The surface this binder covers on its target, a DUF721 domain-containing protein from Actinomycetota, spans a leucine-rich helix, a second helix mixing hydrophobic and charged side chains, and a short strand. The binder is a helical minibinder of 92 residues. All structures and outcomes here are computed, and none has been checked by experiment.

Target sequence: MNANRGPQRIDASLEKLLGNLNAPSVDVLDVIFRAWGSIVGPDLAEHTRPGSIDGDLLTVTADDPTWAAEFRWLEKEVVARLAEATGSDRIHRLHVRVSRGS

Starting binder: NIYEASIQVLNVVKDGLEKGKSAKKIRKEAIKEINYLIKNEGLSKEEGKIILELVDKLLKLIPDENDEDYKITSEIARFLIRQFQMKLKKMQ

Modelled complex:
């Protein structure tokens, strides 16, 4: 019996988190990252990157508030291009934030 | 706690990937960080072993640093690490 709440319980939790990240498969991520320039356009691609995915929401990280504002103006086009690139509309909400110290 | 220690070690892994380091070198640096946390921040040896197992699972995603796909795969790995760190922070 393992009464220790430490390693075994934490290991089971970490395994569950890895298997249940609620993120796209590696194949879908490969498409998103390889096609990022086509999805957001070449100018935005130099100043933005995929940050996280939670269900249907992709959070994009922009270098500064100016690029975040430019991304926001193109948001509907980006959603459409993302759906075209991945072959799915599962990711259809976008949020952009500015990276402060990453 | 182990969640905070995991986040700190995963930052070492992300930094190594961003700098183009080999999986072997990243693992050595992660072990150095784990050992520091054991000596100075109250991490147990058992907890350190669990964190290293997590690091090893993530590093299996990384091809050789000379592979033509290293850059894109490194970006995907860093993305997955960020996803995992976000969930770890919520568990605190």
């Amino acid at each position: 019996m393992n009464a220790n709440r430490g390693p075994q319980r934490i290991d089971a939790s970490l395994e569950k988190l890895l298997g249940n990240l609620n993120a796209p498969s590696v194949d879908v991520l490969d498409v998103i990252f390889r096609a990022w320039g086509s999805i957001v356009g070449p100018d935005l691609a130099e100043h933005t990157r995929p940050g996280s995915i939670d269900g249907d929401l992709l959070t994009v990280t922009a270098d500064d508030p100016t690029w975040a504002a430019e991304f926001r103006w193109l948001e509907k086009e980006v959603v459409a291009r993302l759906a075209e690139a991945t072959g799915s509309d599962r990711i259809h909400r976008l949020h952009v934030r500015v990276s402060r110290g990453s | 706690n182990i969640y905070e220690a995991s986040i700190q070690v995963l930052n070492v892994v992300k930094d190594g990937l961003e700098k183009g380091k080999s999986a072997k070198k990243i693992r050595k640096e992660a072990i150095k960080e784990i050992n520091y946390l054991i000596k100075n921040e109250g991490l147990s040896k058992e907890e350190g072993k669990i964190i290293l197992e997590l690091v090893d699972k993530l590093l299996k995603l990384i091809p050789d640093e000379n592979d033509e796909d290293y850059k894109i795969t490194s970006e995907i790995a860093r993305f997955l690490i960020r996803q995992f760190q976000m969930k770890l922070k919520k568990m605190q």

## Trial 1: Along helix 4

The first trial is p.Ile76Leu + p.Phe79Asn + p.Met86Thr. Binder Ile76 rests on target Leu29, Asp30 and Phe33, Phe79 spans Leu29, Phe33 and the strand from Pro50 to Ile53, and Met86 grazes Ser52.

The variant is expected to be a much weaker binder than the start and is dropped. It has no reliable placement on the target. A small polar amide probably cannot replace a ring against this largely hydrophobic patch, though the other mutations may contribute.

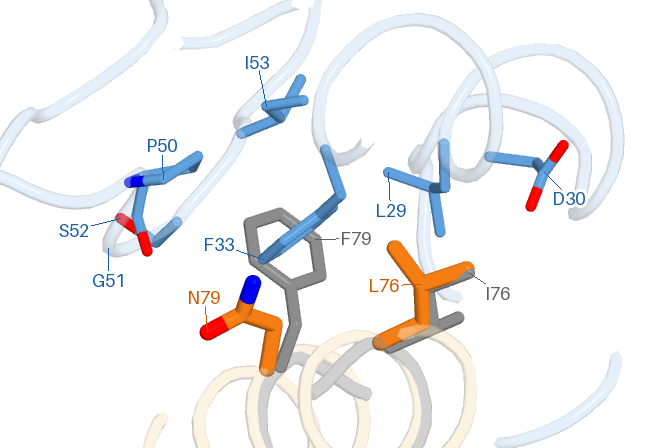
Binder p.Phe79Asn and p.Ile76Leu, overlaid on the earlier pose near target Leu29, Phe33 and Ile53, with old side chains gray, new ones orange and target residues blue. In every panel, a dashed line is a polar contact in that particular model; the text goes by what most predictions agree on, which may be fewer bonds.

## Trial 2: Helices 1 and 3

In p.Lys14Ser + p.Asp15Glu + p.Ile50Thr, only binder Ile50 starts in steady contact, lying against target Pro7 and Asp11.

This version is expected to be a stronger binder and becomes the best design so far. None of the new residues touches the target consistently, so the contacts leave the gain unexplained.

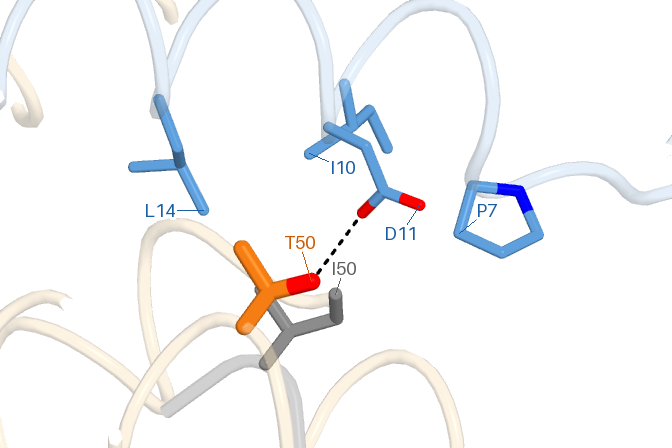
Binder p.Ile50Thr beside target Pro7, Ile10, Asp11 and Leu14.

## Trial 3: The start of helix 4

Next comes p.Asp69Pro + p.Glu75Asp. Binder Asp69 forms a salt bridge with target Arg34, and Glu75 leans on Phe33.

The result is expected to be a much stronger binder, and both mutations are carried forward. Pro69 gives up the salt bridge, while Asp75 still meets Phe33. The binder shifts: its Ile72 leaves Phe33, its Ile2 and Tyr3 reach target Leu17, and Tyr3 hydrogen-bonds to Asn20. Bringing helix 1 onto this leucine-rich surface may account for the gain.

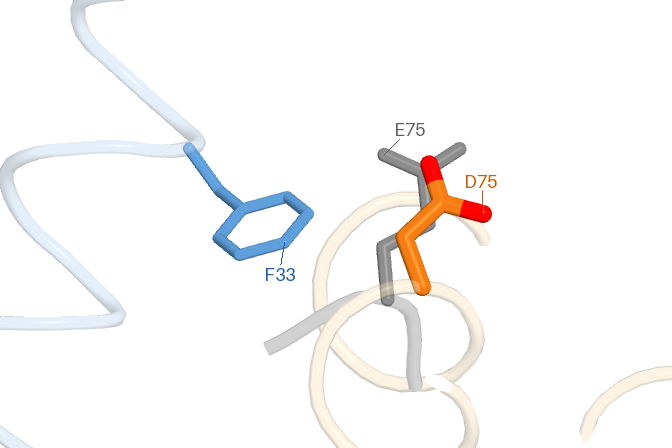
Binder p.Glu75Asp next to target Phe33.

## Trial 4: Positions 53 and 79

The pair p.Glu53Asp + p.Phe79Leu alters binder Glu53, which touches target Leu14 near the like-charged Asp11, and Phe79, the ring between the target's second helix and strand.

Expected to be a weaker binder, the variant is set aside. Asp53 loses Leu14 yet stays near Asp11. Leu79 keeps most of the ring's partners but misses target Ile53, and binder Arg82 and Met86 lose contacts with the strand. Shorter reach at either mutated site could be responsible.

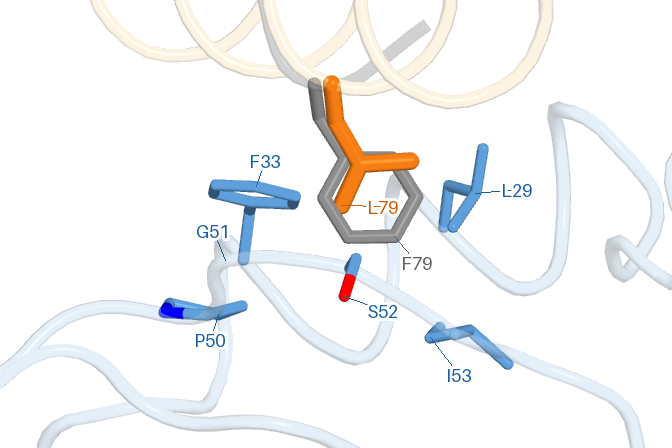
Binder p.Phe79Leu among target Leu29, Phe33 and Pro50 to Ile53.

## Trial 5: Positions 46 and 85

With p.Glu46Asp + p.Gln85Lys, the trial changes binder residues that have no lasting target contact.

The design is expected to be a comparable binder and is not adopted. The replacements also stay clear of the target, which probably explains the indifference.

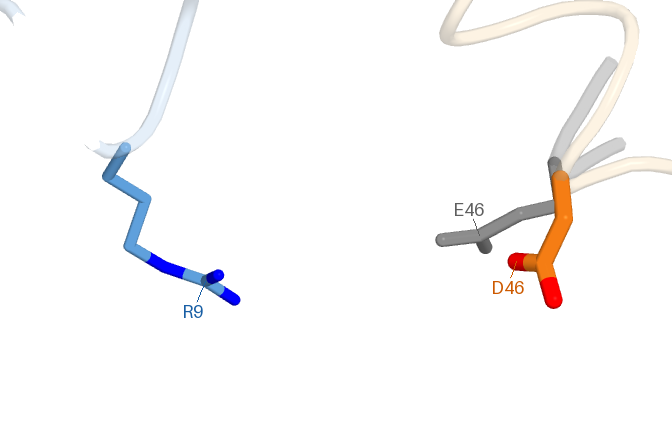
Binder p.Glu46Asp with target Arg9.

## Trial 6: Helices 3 and 4

This trial combines p.Glu53Asp + p.Phe79Glu + p.Phe84Leu + p.Lys87Arg. Binder Glu53 touches target Leu14, Phe79 covers the patch from Phe33 to the strand, and Phe84 lies on Leu17 and Leu21. Lys87 meets Leu21 and hydrogen-bonds to the Asn20 backbone.

The combination is expected to be a far weaker binder and is discarded. No dependable pose emerges. Burying a carboxylate at position 79 would be costly, and shrinking Phe84 may compound the damage.

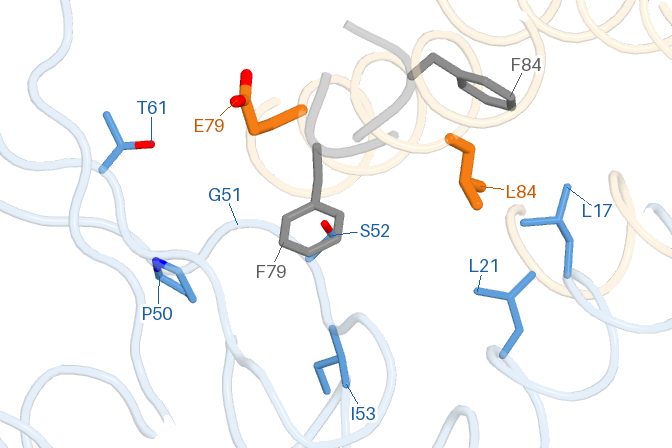
Binder p.Phe79Glu and p.Phe84Leu with target Leu17, Leu21 and Pro50 to Ile53.

## Trial 7: Across three helices

The mutations are p.Ile2Val + p.Lys57Pro + p.Leu61Met + p.Lys90Arg. Binder Ile2 contacts target Leu17, Lys57 lies across Leu14 and Val26, Leu61 meets Asp30, and Lys90 pairs with Asp54.

Together they yield what is expected to be a much weaker binder, and none is kept. Met61 and Arg90 preserve their predecessors' contacts, but Val2 only brushes Leu17. Pro57 retains Val26 alone, and both it and binder Glu53 lose Leu14. Proline lacks a backbone amide hydrogen and may distort helix 3.

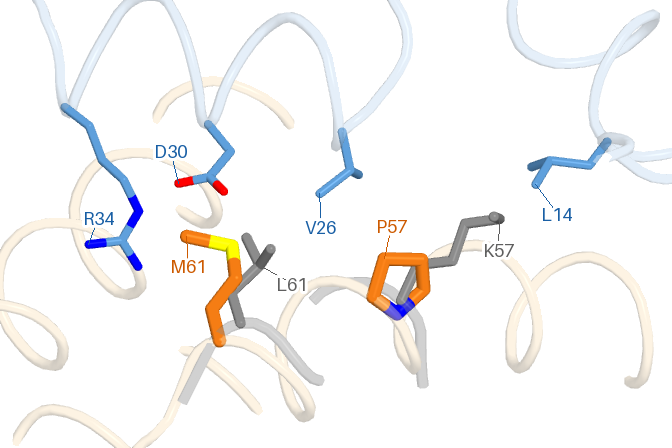
Binder p.Leu61Met and p.Lys57Pro facing target Leu14, Val26, Asp30 and Arg34.

## Trial 8: Positions 69, 75 and 86

Here p.Pro69Asp + p.Asp75Glu + p.Met86Ile restores two starting residues and changes a third. Binder Pro69 has no steady partner, Asp75 touches target Phe33, and Met86 now sits on Ser52.

This variant is expected to be a substantially weaker binder and goes no further. Asp69 regains the Arg34 salt bridge and Glu75 keeps Phe33, but Ile86 scarcely reaches Ser52. The pose moves, taking binder Ile2 off target Leu17 and Tyr3 off Asn20 and Leu21. Those losses seem to outweigh the recovered charge pair.

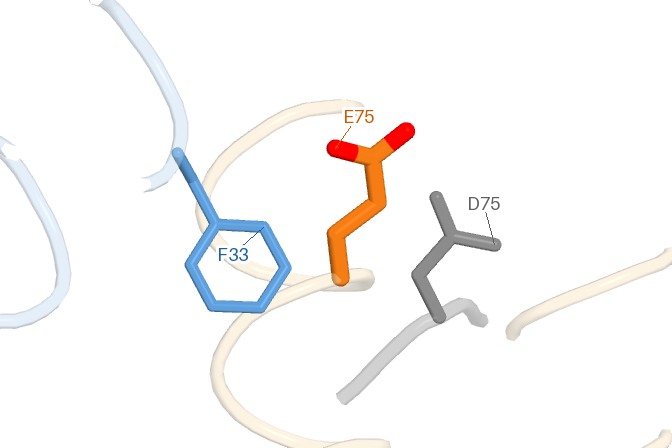
Binder p.Asp75Glu against target Phe33.

## Trial 9: Neighbours in helix 4

In p.Gln83Phe + p.Phe84Ile, binder Gln83 starts against target Ala23, Ser52 and Ile53, hydrogen-bonding to the Ile53 backbone. Phe84 covers Leu17 and Leu21.

The pair is rejected, as the design is expected to be a much weaker binder. Phe83 leaves the strand for Leu21 and Ala23, Ile84 just skims Leu21, and binder helix 1 loses Leu17 and Asn20 as the pose shifts. A phenyl ring cannot supply glutamine's hydrogen bond, so both a polar anchor and hydrophobic cover appear to be lost.

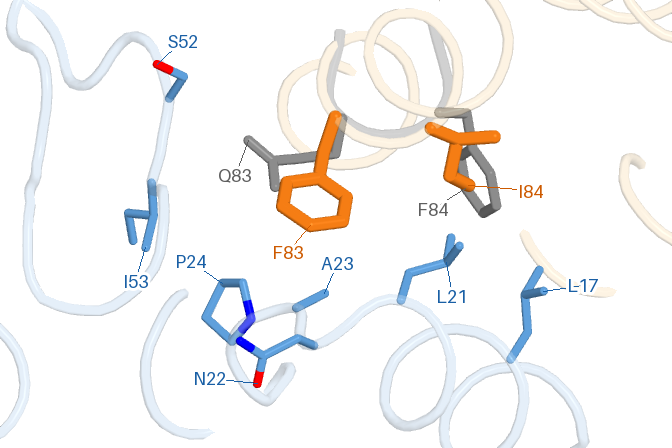
Binder p.Gln83Phe and p.Phe84Ile near target Leu17, Leu21, Ala23, Ser52 and Ile53.

## Trial 10: Around target Phe33

The set p.Glu53Asp + p.Ile72Ala + p.Asp75Glu + p.Phe79Ile involves binder Glu53 on target Leu14, Ile72 on Arg34, Asp75 on Phe33, and Phe79 between Phe33 and the strand.

It is expected to be a markedly weaker binder and is not retained. Ala72 and Glu75 touch Phe33, while Asp53 only grazes Ile10 and Leu14. Ile79 holds just Phe33 and Gly51, and binder Arg82 and Gln83 lose strand contacts. A compact branched side chain seems unable to fill the ring's space.

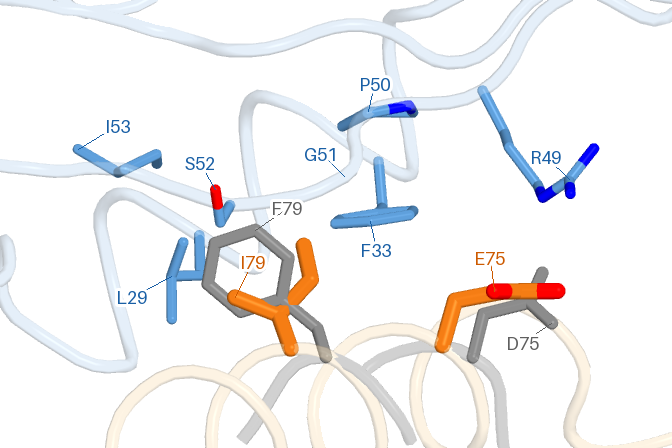
Binder p.Phe79Ile and p.Asp75Glu with target Leu29, Phe33 and Arg49 to Ile53.

## Trial 11: Helices 1 and 2

Both sites in p.Glu4Leu + p.Asn35Asp lack regular contact with the target.

The variant is expected to be about as strong a binder, so the best design so far stands. Neither replacement finds a partner, suggesting that hydrophobicity or charge added here goes unused.

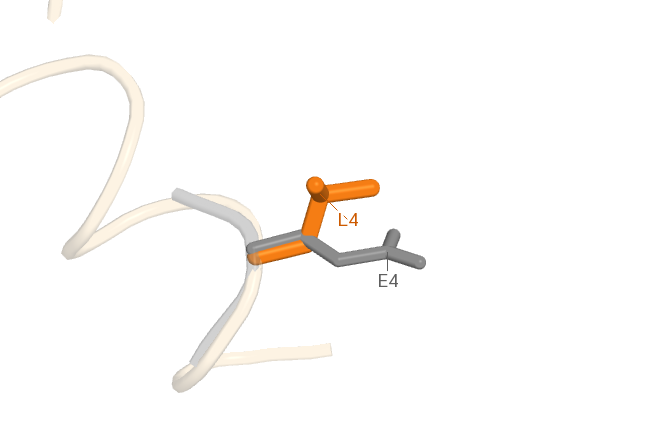
Binder p.Glu4Leu, with no target residue near enough to draw.

## Trial 12: Two basic residues

The trial is p.Lys57Phe + p.Arg82Thr. Binder Lys57 rests on target Leu14 and Val26, while Arg82 hydrogen-bonds to the backbone of Pro50 and Gly51.

What results is expected to be a far weaker binder and is abandoned. Phe57 makes only glancing contact with Ile10 and Leu18, as does Thr82 with Gly51 and Ser52. The binder repositions, and its helix 1 loses Leu17, Asn20 and Leu21. Threonine is probably too short to reach the backbone carbonyls, and a rigid ring may fit less well than lysine's flexible chain.

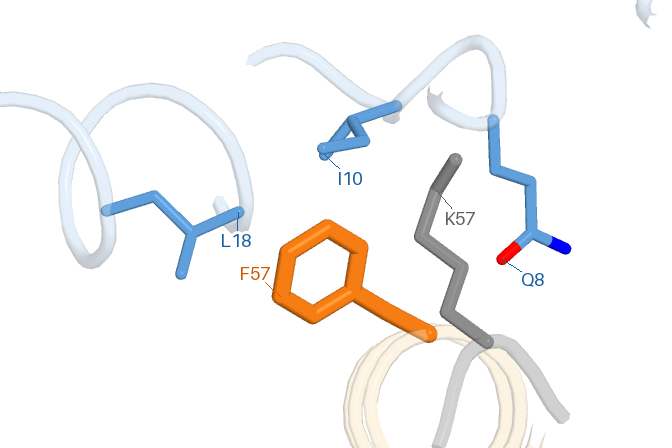
Binder p.Lys57Phe near target Gln8, Ile10 and Leu18, with the old binder overlaid on the new pose.

## Trial 13: Positions 50 and 79

In p.Thr50Asn + p.Phe79Ile, binder Thr50, in the pose of the best design so far, touches target Ser13, Leu14 and Leu17. Phe79 occupies its patch beside Phe33.

This design, also dropped, is expected to be a much weaker binder. Its placement is uncertain. Isoleucine again probably underfills position 79, and asparagine lacks the methyl group that threonine offers the leucines.

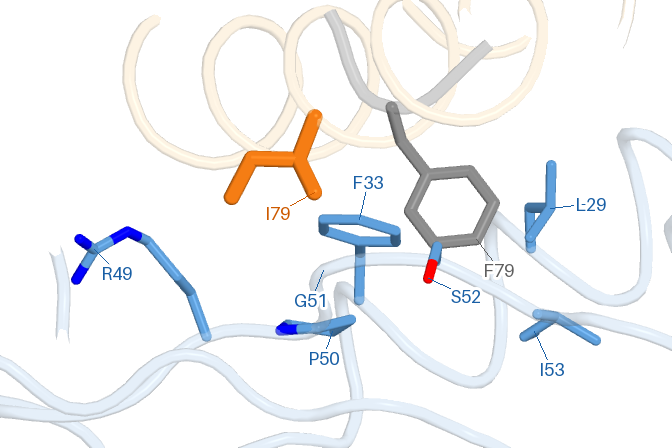
Binder p.Phe79Ile overlaid on the earlier pose, beside target Leu29, Phe33 and Arg49 to Ile53.

## Trial 14: Facing the target's helices

Now comes p.Leu54His + p.Lys57Arg + p.Ile72Val + p.Phe84Leu. Binder Leu54 and Lys57 share target Leu14, Lys57 also touches Val26, Ile72 meets Arg34, and Phe84 covers Leu17 and Leu21.

The variant is expected to be a considerably weaker binder and is left behind. No trustworthy complex is predicted. A polar histidine and a smaller residue at 84 plausibly erode packing on the target's leucines, though no single mutation can be blamed.

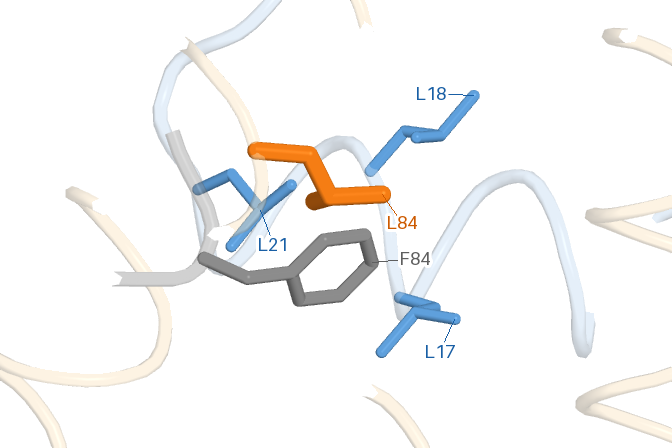
Binder p.Phe84Leu overlaid on the earlier pose, near target Leu17, Leu18 and Leu21.

## Trial 15: Positions 46, 69, 73 and 75

In p.Glu46Asp + p.Pro69Asp + p.Thr73Val + p.Asp75Glu, only binder Asp75 begins with a steady partner, target Phe33.

The design is expected to be a stronger binder and takes over as the best design so far. Asp69 bridges to Arg34, Val73 lightly touches that arginine, Glu75 keeps Phe33, and Asp46 remains free. Trial 8 made the same reversions, but here binder helix 1 keeps its contacts, so the salt bridge probably adds to them. Pro69 and Asp75 are evidently dispensable for this pose, and the contrast points to the accompanying mutations without singling one out.

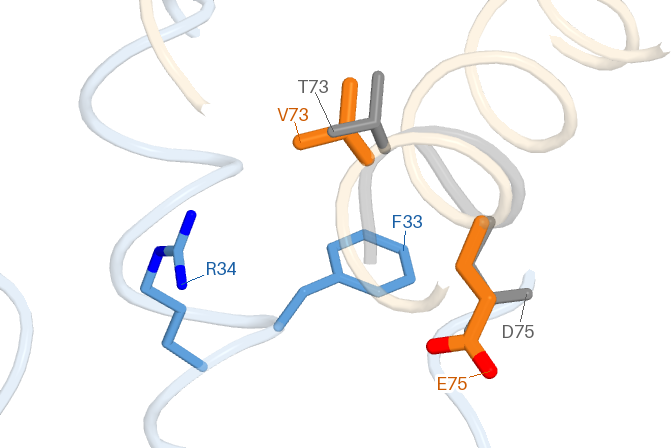
Binder p.Asp75Glu and p.Thr73Val beside target Phe33 and Arg34.

## Trial 16: Positions 47, 53 and 87

The mutations are p.Glu47Val + p.Glu53Ser + p.Lys87Tyr. Binder Glu47 has no steady contact, Glu53 touches target Leu14, and Lys87 lies on Leu21 while hydrogen-bonding to the Asn20 backbone.

Expected to be a much weaker binder, this variant is not kept. It settles into no convincing pose. Serine may be too short for Leu14, and tyrosine may fail to reproduce lysine's backbone bond.

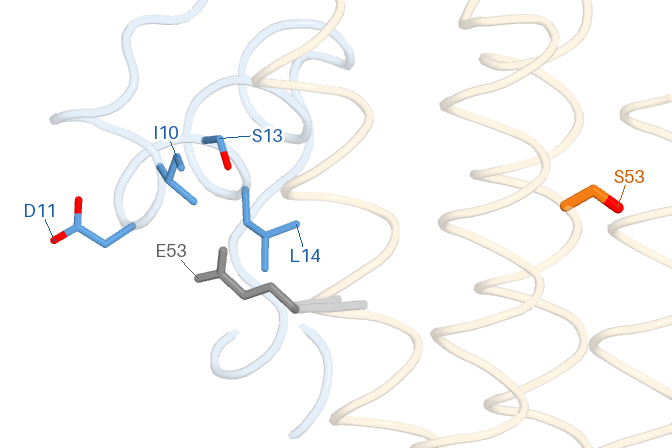
Binder p.Glu53Ser overlaid on the earlier pose, near target Ile10, Asp11, Ser13 and Leu14.

## What this target wants

The overall best comes from trial 15 and is expected to be a much stronger binder than the start. It carries p.Lys14Ser + p.Asp15Glu + p.Glu46Asp + p.Ile50Thr + p.Thr73Val.

Final binder: NIYEASIQVLNVVSEGLEKGKSAKKIRKEAIKEINYLIKNEGLSKDEGKTILELVDKLLKLIPDENDEDYKIVSEIARFLIRQFQMKLKKMQ

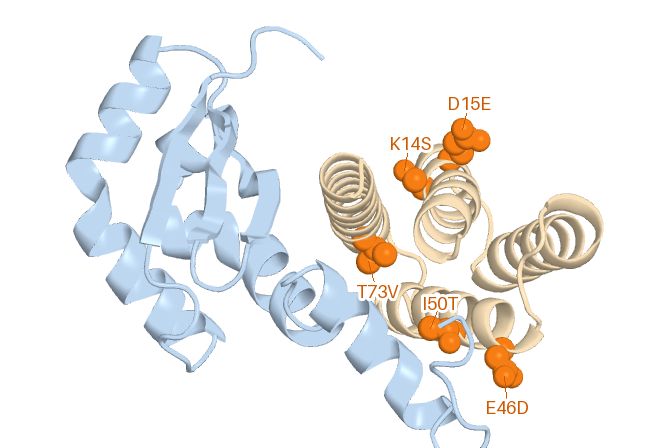
The final complex, with the target pale blue, the binder pale orange and side chains that differ from the start as orange spheres.

The predictions favor a hydrophobic core on binder helix 4: Phe79 between target Phe33 and the strand, Ile76 and Leu80 on Leu29, and Phe84 on Leu17 and Leu21. They also favor binder Ile2 and Tyr3 on that leucine-rich helix, a small Thr50 beside it, and the aliphatic parts of Glu53, Leu54 and Lys57 over target Leu14.

Around this core, they favor long polar side chains. Binder Arg82, Gln83 and Lys87 hydrogen-bond to the target backbone, while Asp69 and Lys90 pair with target Arg34 and Asp54.

Most mutations were tested in groups, so individual preferences remain inferences. The predictions argue against replacing either phenylalanine with a smaller or polar residue, shortening Glu53, removing the backbone hydrogen bonds, putting proline within helix 3, or gaining a salt bridge at the expense of helix 1's contacts.